# Mutating a nanobody against a PAAR domain-containing protein

Target, from Pseudomonadota: MLNNNVIVKGDITSHGGEVLEGCDDIQVEGIPVALIGHRVSCPRCEGTFLIEAGGATLQVNGRPVALEGMHTSCGAQLLARKKSLNARS

Starting nanobody (both chains are numbered sequentially): QVQLQESGGGLVQAGGSLRLSCAASGRTFSISRMGWFRQAPGKEREFVATIRWRTDDPYYTDSVKGRFTISRDNAKNTVYLQMNSLKPDDTAVYYCAARVEIRTGGRPRGVKYYWGQGTQVTVSS

Co-folded model of the target and the binder:
Amino acid sequence: MLNNNVIVKGDITSHGGEVLEGCDDIQVEGIPVALIGHRVSCPRCEGTFLIEAGGATLQVNGRPVALEGMHTSCGAQLLARKKSLNARS
Amino acid sequence: QVQLQESGGGLVQAGGSLRLSCAASGRTFSISRMGWFRQAPGKEREFVATIRWRTDDPYYTDSVKGRFTISRDNAKNTVYLQMNSLKPDDTAVYYCAARVEIRTGGRPRGVKYYWGQGTQVTVSS
Repeated sequence: MLNNNVIVKGDITSHGGEVLEGCDDIQVEGIPVALIGHRVSCPRCEGTFLIEAGGATLQVNGRPVALEGMHTSCGAQLLARKKSLNARS
Repeated sequence: QVQLQESGGGLVQAGGSLRLSCAASGRTFSISRMGWFRQAPGKEREFVATIRWRTDDPYYTDSVKGRFTISRDNAKNTVYLQMNSLKPDDTAVYYCAARVEIRTGGRPRGVKYYWGQGTQVTVSS
């Protein structure tokens, strides 16, 4: 199966927004990994939105991790800045 | 509480270069990020580049990687966009944006965006 890069707090969206939250329990290079339901800012849609569910199988406390290519509730696509950790999509 | 003024747009031939500037004024202390967006006629405003204000940590949309460079000058409260190898598809109004942290009692509450008025960039073939 294809693996996508993991999204972390601070990653940017296709709308120029930023992932505002992450789970301290799992980190990539010291940066908390984002999960579904975490908040994302969006300058284009002027607000704060949520990471929506995708196909990720890796979970933290029952919540799937966010992967590159997944979307927020405003339709922005999550983009990974760090290419060092992949998870199964 | 933050005002942004873009400059440096204009008409340029394909393959040419332009440098955009965006000067911030007002309550600039709380700016956490600045960026550039663009809007072509009949299209949604799209993200181009962003940079963290306190660290030199740029990020670019794929269509401009390797051609555009975002940078900042903290002494002048100014962000720049160096645009090289321009293509007709880069034609748009370019907007500067500043992201301001909102805090209550020292706790983060969210963010607010401020926008400039835009500067026109036209790339002729």

All structures and binding outcomes here are computed predictions, not measurements.

## R52S+P58A

Q: What does R52S+P58A do in the nanobody's CDR2?

A: It is expected to hurt badly. R52 formed a salt bridge with target E18, despite lying near the like-charged target R81, which P58 only grazed. The variant has no reliable pose, and neither mutation can be singled out.

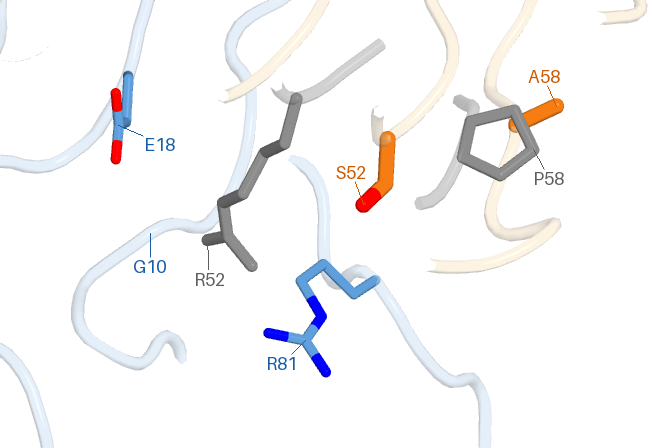
R52S+P58A near target G10, E18 and R81, with old side chains gray, new ones orange and target residues blue. Throughout, dashed lines are the polar contacts of just the one model drawn; only those that persist from model to model count as bonds in the text.

## R33K

Q: How does R33K fare in CDR1?

A: A far weaker binder is expected. R33 formed a salt bridge with target E18. Lysine keeps the charge yet yields no trustworthy pose, so charge alone seems insufficient.

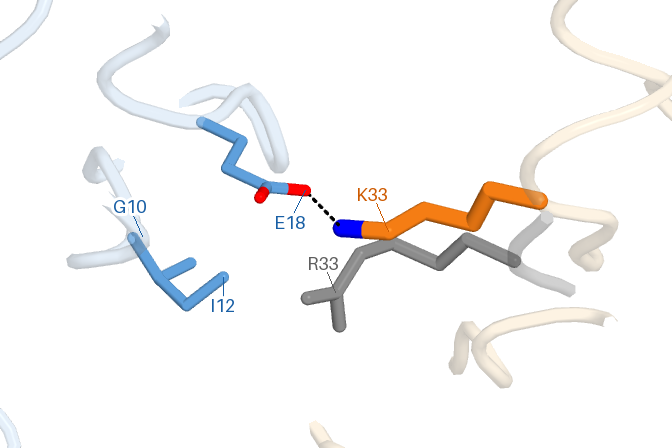
R33K near target G10, I12 and E18.

## P58A+Y113R

Q: What follows from P58A+Y113R?

A: The pair is expected to hurt severely. P58 contributed little contact, but Y113 in CDR3 hydrogen-bonded to target S41 and rested against target C42 and P43. The complex can no longer be modelled confidently.

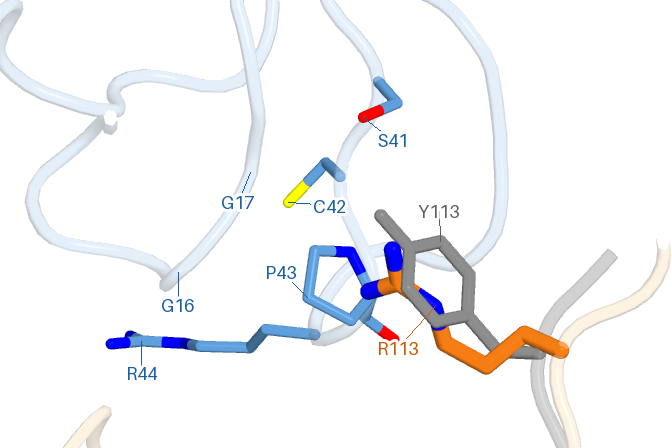
Y113R, overlaid on the earlier pose, near target S41, C42 and P43.

## R33I+R52P

Q: What about R33I+R52P?

A: This variant is expected to bind far more weakly. Both arginines paired with target E18, which neither replacement can do, and proline may also strain CDR2. The pose becomes uncertain.

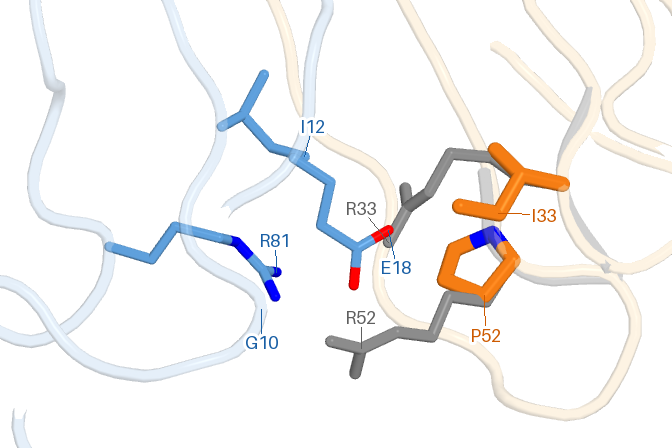
R33I+R52P, overlaid on the earlier pose, near target E18 and R81.

## Y113R

Q: What does Y113R do alone?

A: It is expected to hurt badly even by itself, leaving no dependable pose. Flexible, charged arginine probably cannot reproduce the way tyrosine lies against target P43 while hydrogen-bonding to target S41.

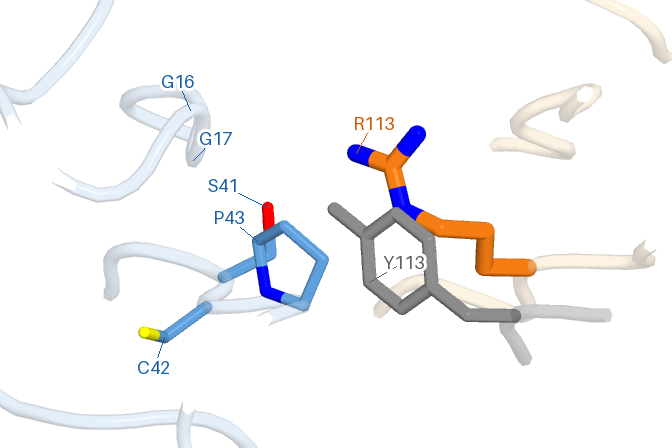
Y113R near target S41, C42 and P43.

## R33S

Q: How does R33S compare?

A: Little change is expected, so the starting design remains the incumbent. Serine only brushes target E18, while nanobody D57 gains a backbone hydrogen bond to target R81. The lost salt bridge appears dispensable, and the contacts do not explain why lysine fared so much worse.

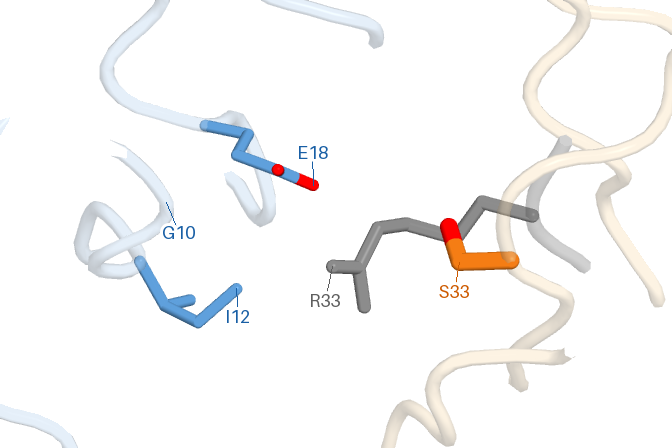
R33S near target G10, I12 and E18.

## D57S+V111S

Q: What comes of D57S+V111S?

A: A weaker binder is expected. D57 in CDR2 formed a salt bridge with target R81, and V111 in CDR3 grazed target S41. With no reliable pose, the lost charge pair is only a suspect.

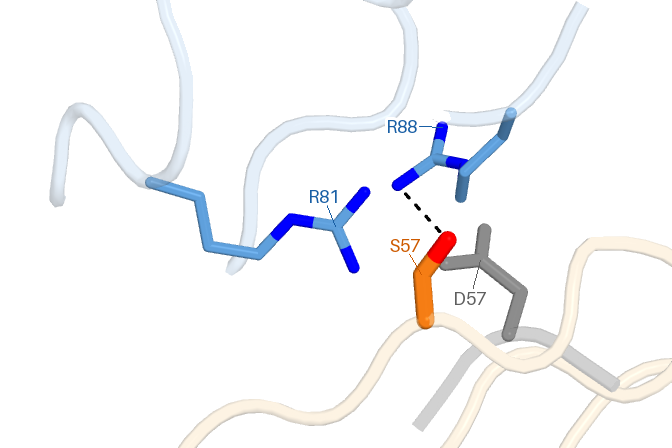
D57S near target R81 and R88.

## R99S

Q: What does R99S do in CDR3?

A: It is expected to help, and becomes the incumbent. The salt bridge to target E18 disappears and serine makes no steady contact, but nanobody P108 now packs against target L20, and V111 against target S41. Removing a bulky arginine may let the loop settle, even though nanobody E101 approaches the like-charged target E18.

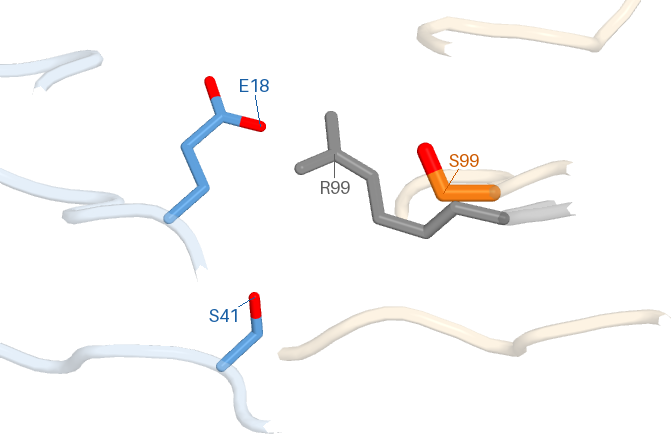
R99S near target E18 and S41.

## P108S+Y113S

Q: How does P108S+Y113S fare?

A: Binding is expected to be far weaker. P108 lay against target L20, and Y113 against target S41, C42 and P43. Two small serines probably cannot cover those surfaces, and no convincing pose emerges.

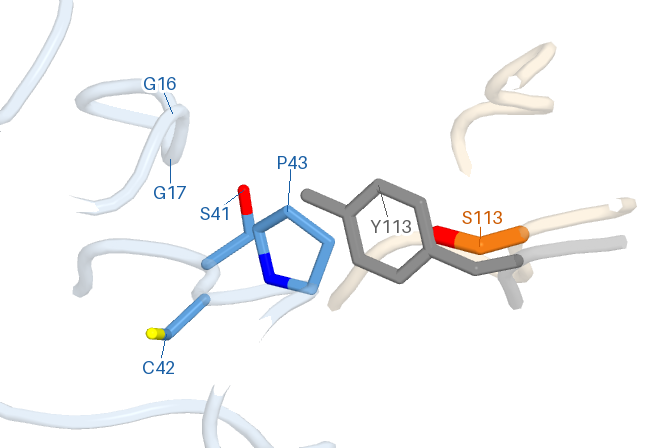
Y113S near target S41, C42 and P43.

## P108L+G110L

Q: What happens with P108L+G110L in CDR3?

A: The pair is expected to hurt. L108 keeps the packing on target L20 and adds a backbone hydrogen bond to target R39. Position 110, which skimmed target L20 and T48, now skims only T48. These contacts do not clearly explain the decline.

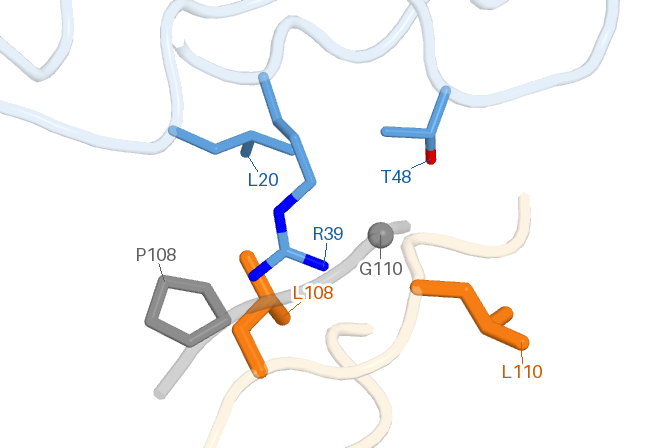
P108L+G110L near target L20, R39 and T48.

## D57F+G110K

Q: And D57F+G110K?

A: This is expected to be a weaker binder. D57 has no steady contact in the incumbent, whereas F57 packs against target R81, and nanobody Y59 gains a hydrogen bond to target D11. K110 merely grazes target T48. The cost may lie in replacing a flexible glycine, though that is not isolated.

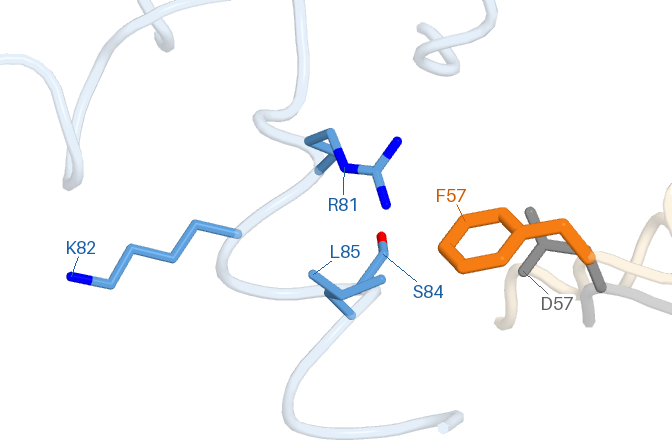
D57F near target R81, K82 and S84.

## D57S+Y113W

Q: What is the effect of D57S+Y113W?

A: It is expected to hurt greatly, and the pose becomes unreliable. D57 had no steady contact to lose. Tryptophan is bulkier than tyrosine and lacks its hydroxyl, so a poor fit at target S41 and P43 is plausible.

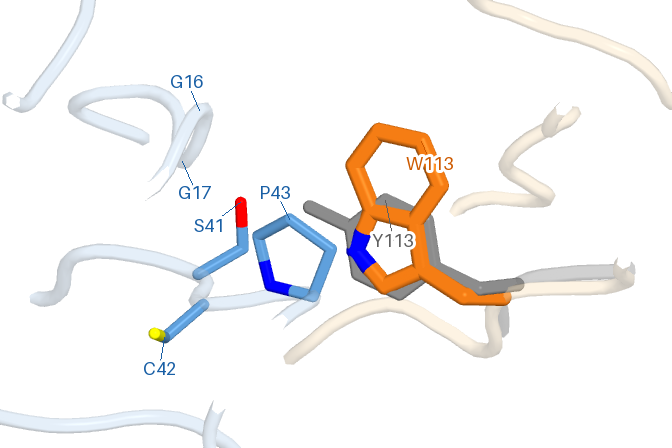
Y113W near target S41, C42 and P43.

## P108D

Q: How does P108D perform?

A: Weaker binding is expected. Aspartate loses the packing against target L20, although nanobody R109 gains a backbone hydrogen bond to target R39. A charged side chain probably suits this nonpolar spot poorly.

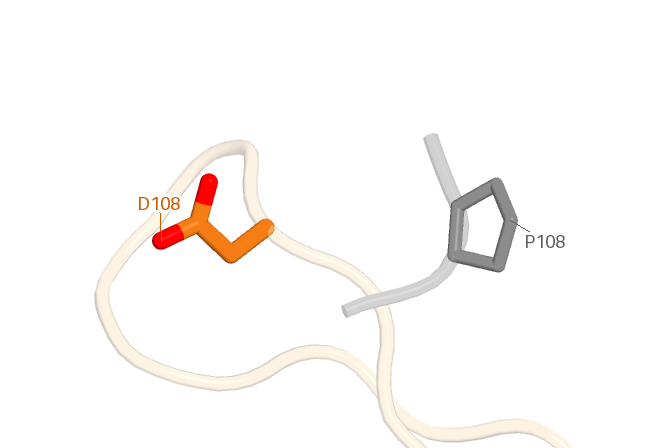
P108D, with the old nanobody overlaid on the new pose and no target residue close enough to draw.

## D57G+Y113H

Q: What does D57G+Y113H bring?

A: It is expected to hurt. Position 57 has no steady contact before or after. H113 still packs on target P43 but loses target S41 and C42, and nanobody P108 leaves target L20. The smaller ring may anchor CDR3 less well.

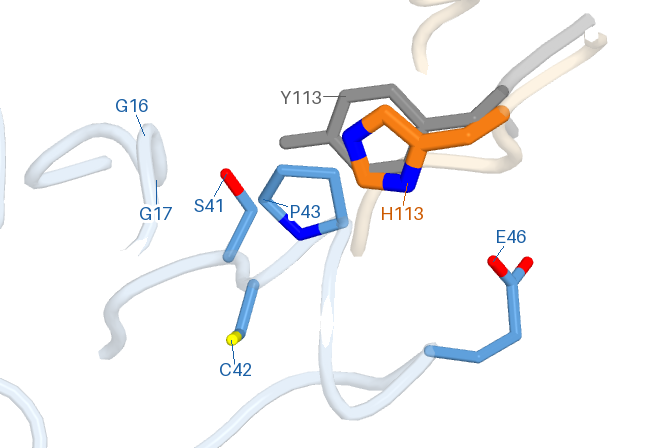
Y113H near target S41, C42 and P43.

## T50G

Q: What does T50G do in CDR2?

A: No real difference is expected, and the incumbent stays. Glycine gives up threonine's packing on target I12, while nanobody R52 gains a hydrogen bond to the backbone of target G10, perhaps in compensation.

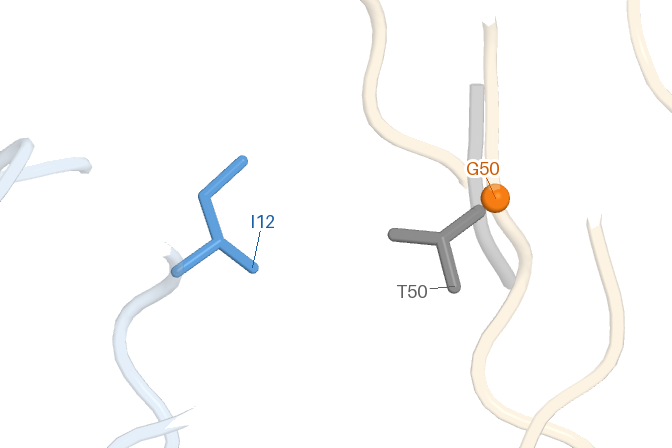
T50G near target I12.

## P108L

Q: What does P108L do alone?

A: It is expected to bind about as well as the incumbent, and is not kept. Like proline, nonpolar leucine packs against target L20, and it adds a backbone hydrogen bond to target R39. This points to G110L as the liability in P108L+G110L.

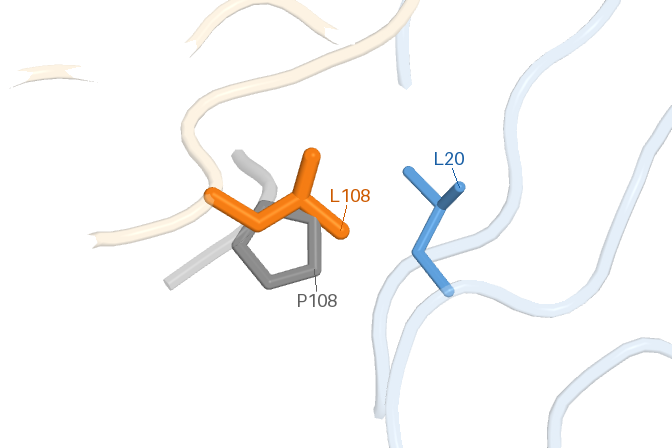
P108L near target L20.

## R33S+P58A

Q: How does R33S+P58A fare?

A: It is expected to be a stronger binder, and becomes the incumbent. The pose shifts. R33's salt bridge to target E18 and hydrogen bond to the target G10 backbone give way to hydrogen bonds from nanobody S33 and S32 to E18. Framework F47 gains packing on target S14 and L79, while P108 and V111 leave target L20 and S41, respectively.

P58 had no steady contact, but A58 forms a backbone-to-backbone hydrogen bond with target K82, possibly using the amide hydrogen that proline lacks. Neither mutation was tested alone alongside R99S, so they share the credit.

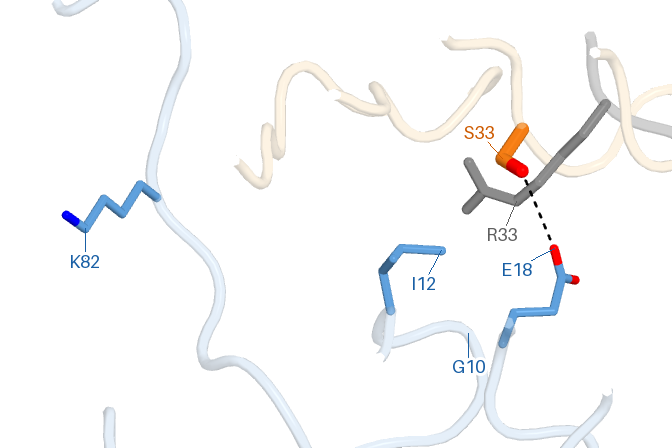
R33S near target G10, I12, E18 and K82.

## T50G+R109A

Q: What results from T50G+R109A?

A: Binding is expected to stay about level, so the incumbent stands. G50 only brushes target I12, and A109 in CDR3 grazes target R39 and T48, losing the backbone hydrogen bond to R39. Neither original contact seems essential.

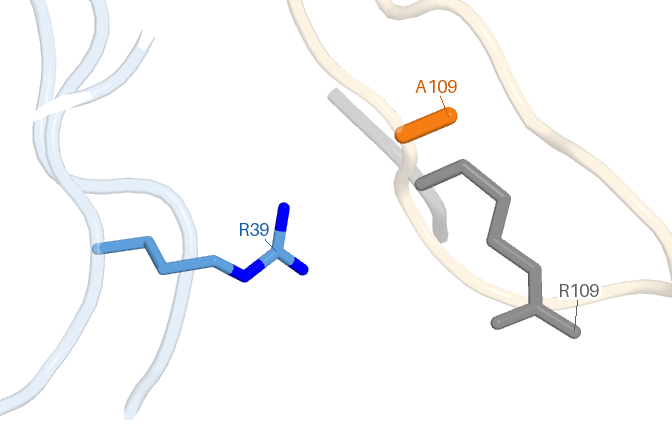
R109A near target R39.

## The final design

The best design carries R33S+P58A+R99S: QVQLQESGGGLVQAGGSLRLSCAASGRTFSISSMGWFRQAPGKEREFVATIRWRTDDAYYTDSVKGRFTISRDNAKNTVYLQMNSLKPDDTAVYYCAASVEIRTGGRPRGVKYYWGQGTQVTVSS

It is expected to be a far stronger binder than the start, with moderate confidence in the modelled interface.

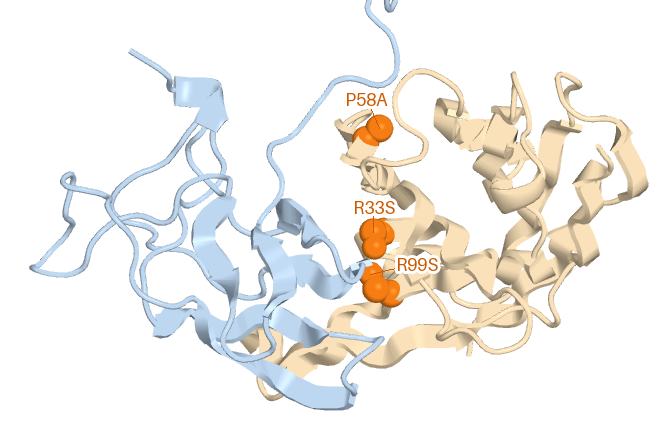
The final complex, with the target pale blue, the nanobody pale orange and mutated side chains as orange spheres.

## What this target wants

The predictions favor tyrosine at nanobody position 113, hydrogen-bonding to target S41 and packing against target P43. Around target E18, they favor small hydrogen-bonding side chains, with serines at 32, 33 and 99. Alanine at 58 allows backbone pairing with target K82.

In the final model, nanobody R52, D56, D57 and E44 form salt bridges with target D11, R88, K83 and R44, respectively. Nanobody F47 and Y59 cover target I12 and L79, while F37 and W115 meet target P43. None of these residues was tested alone.

Positions 50 and 109 appear tolerant, and 108 accepts proline or leucine. The predictions argue against replacing Y113, against lysine at 33 and aspartate at 108, and, less certainly, against bulk at 110 or losing R52.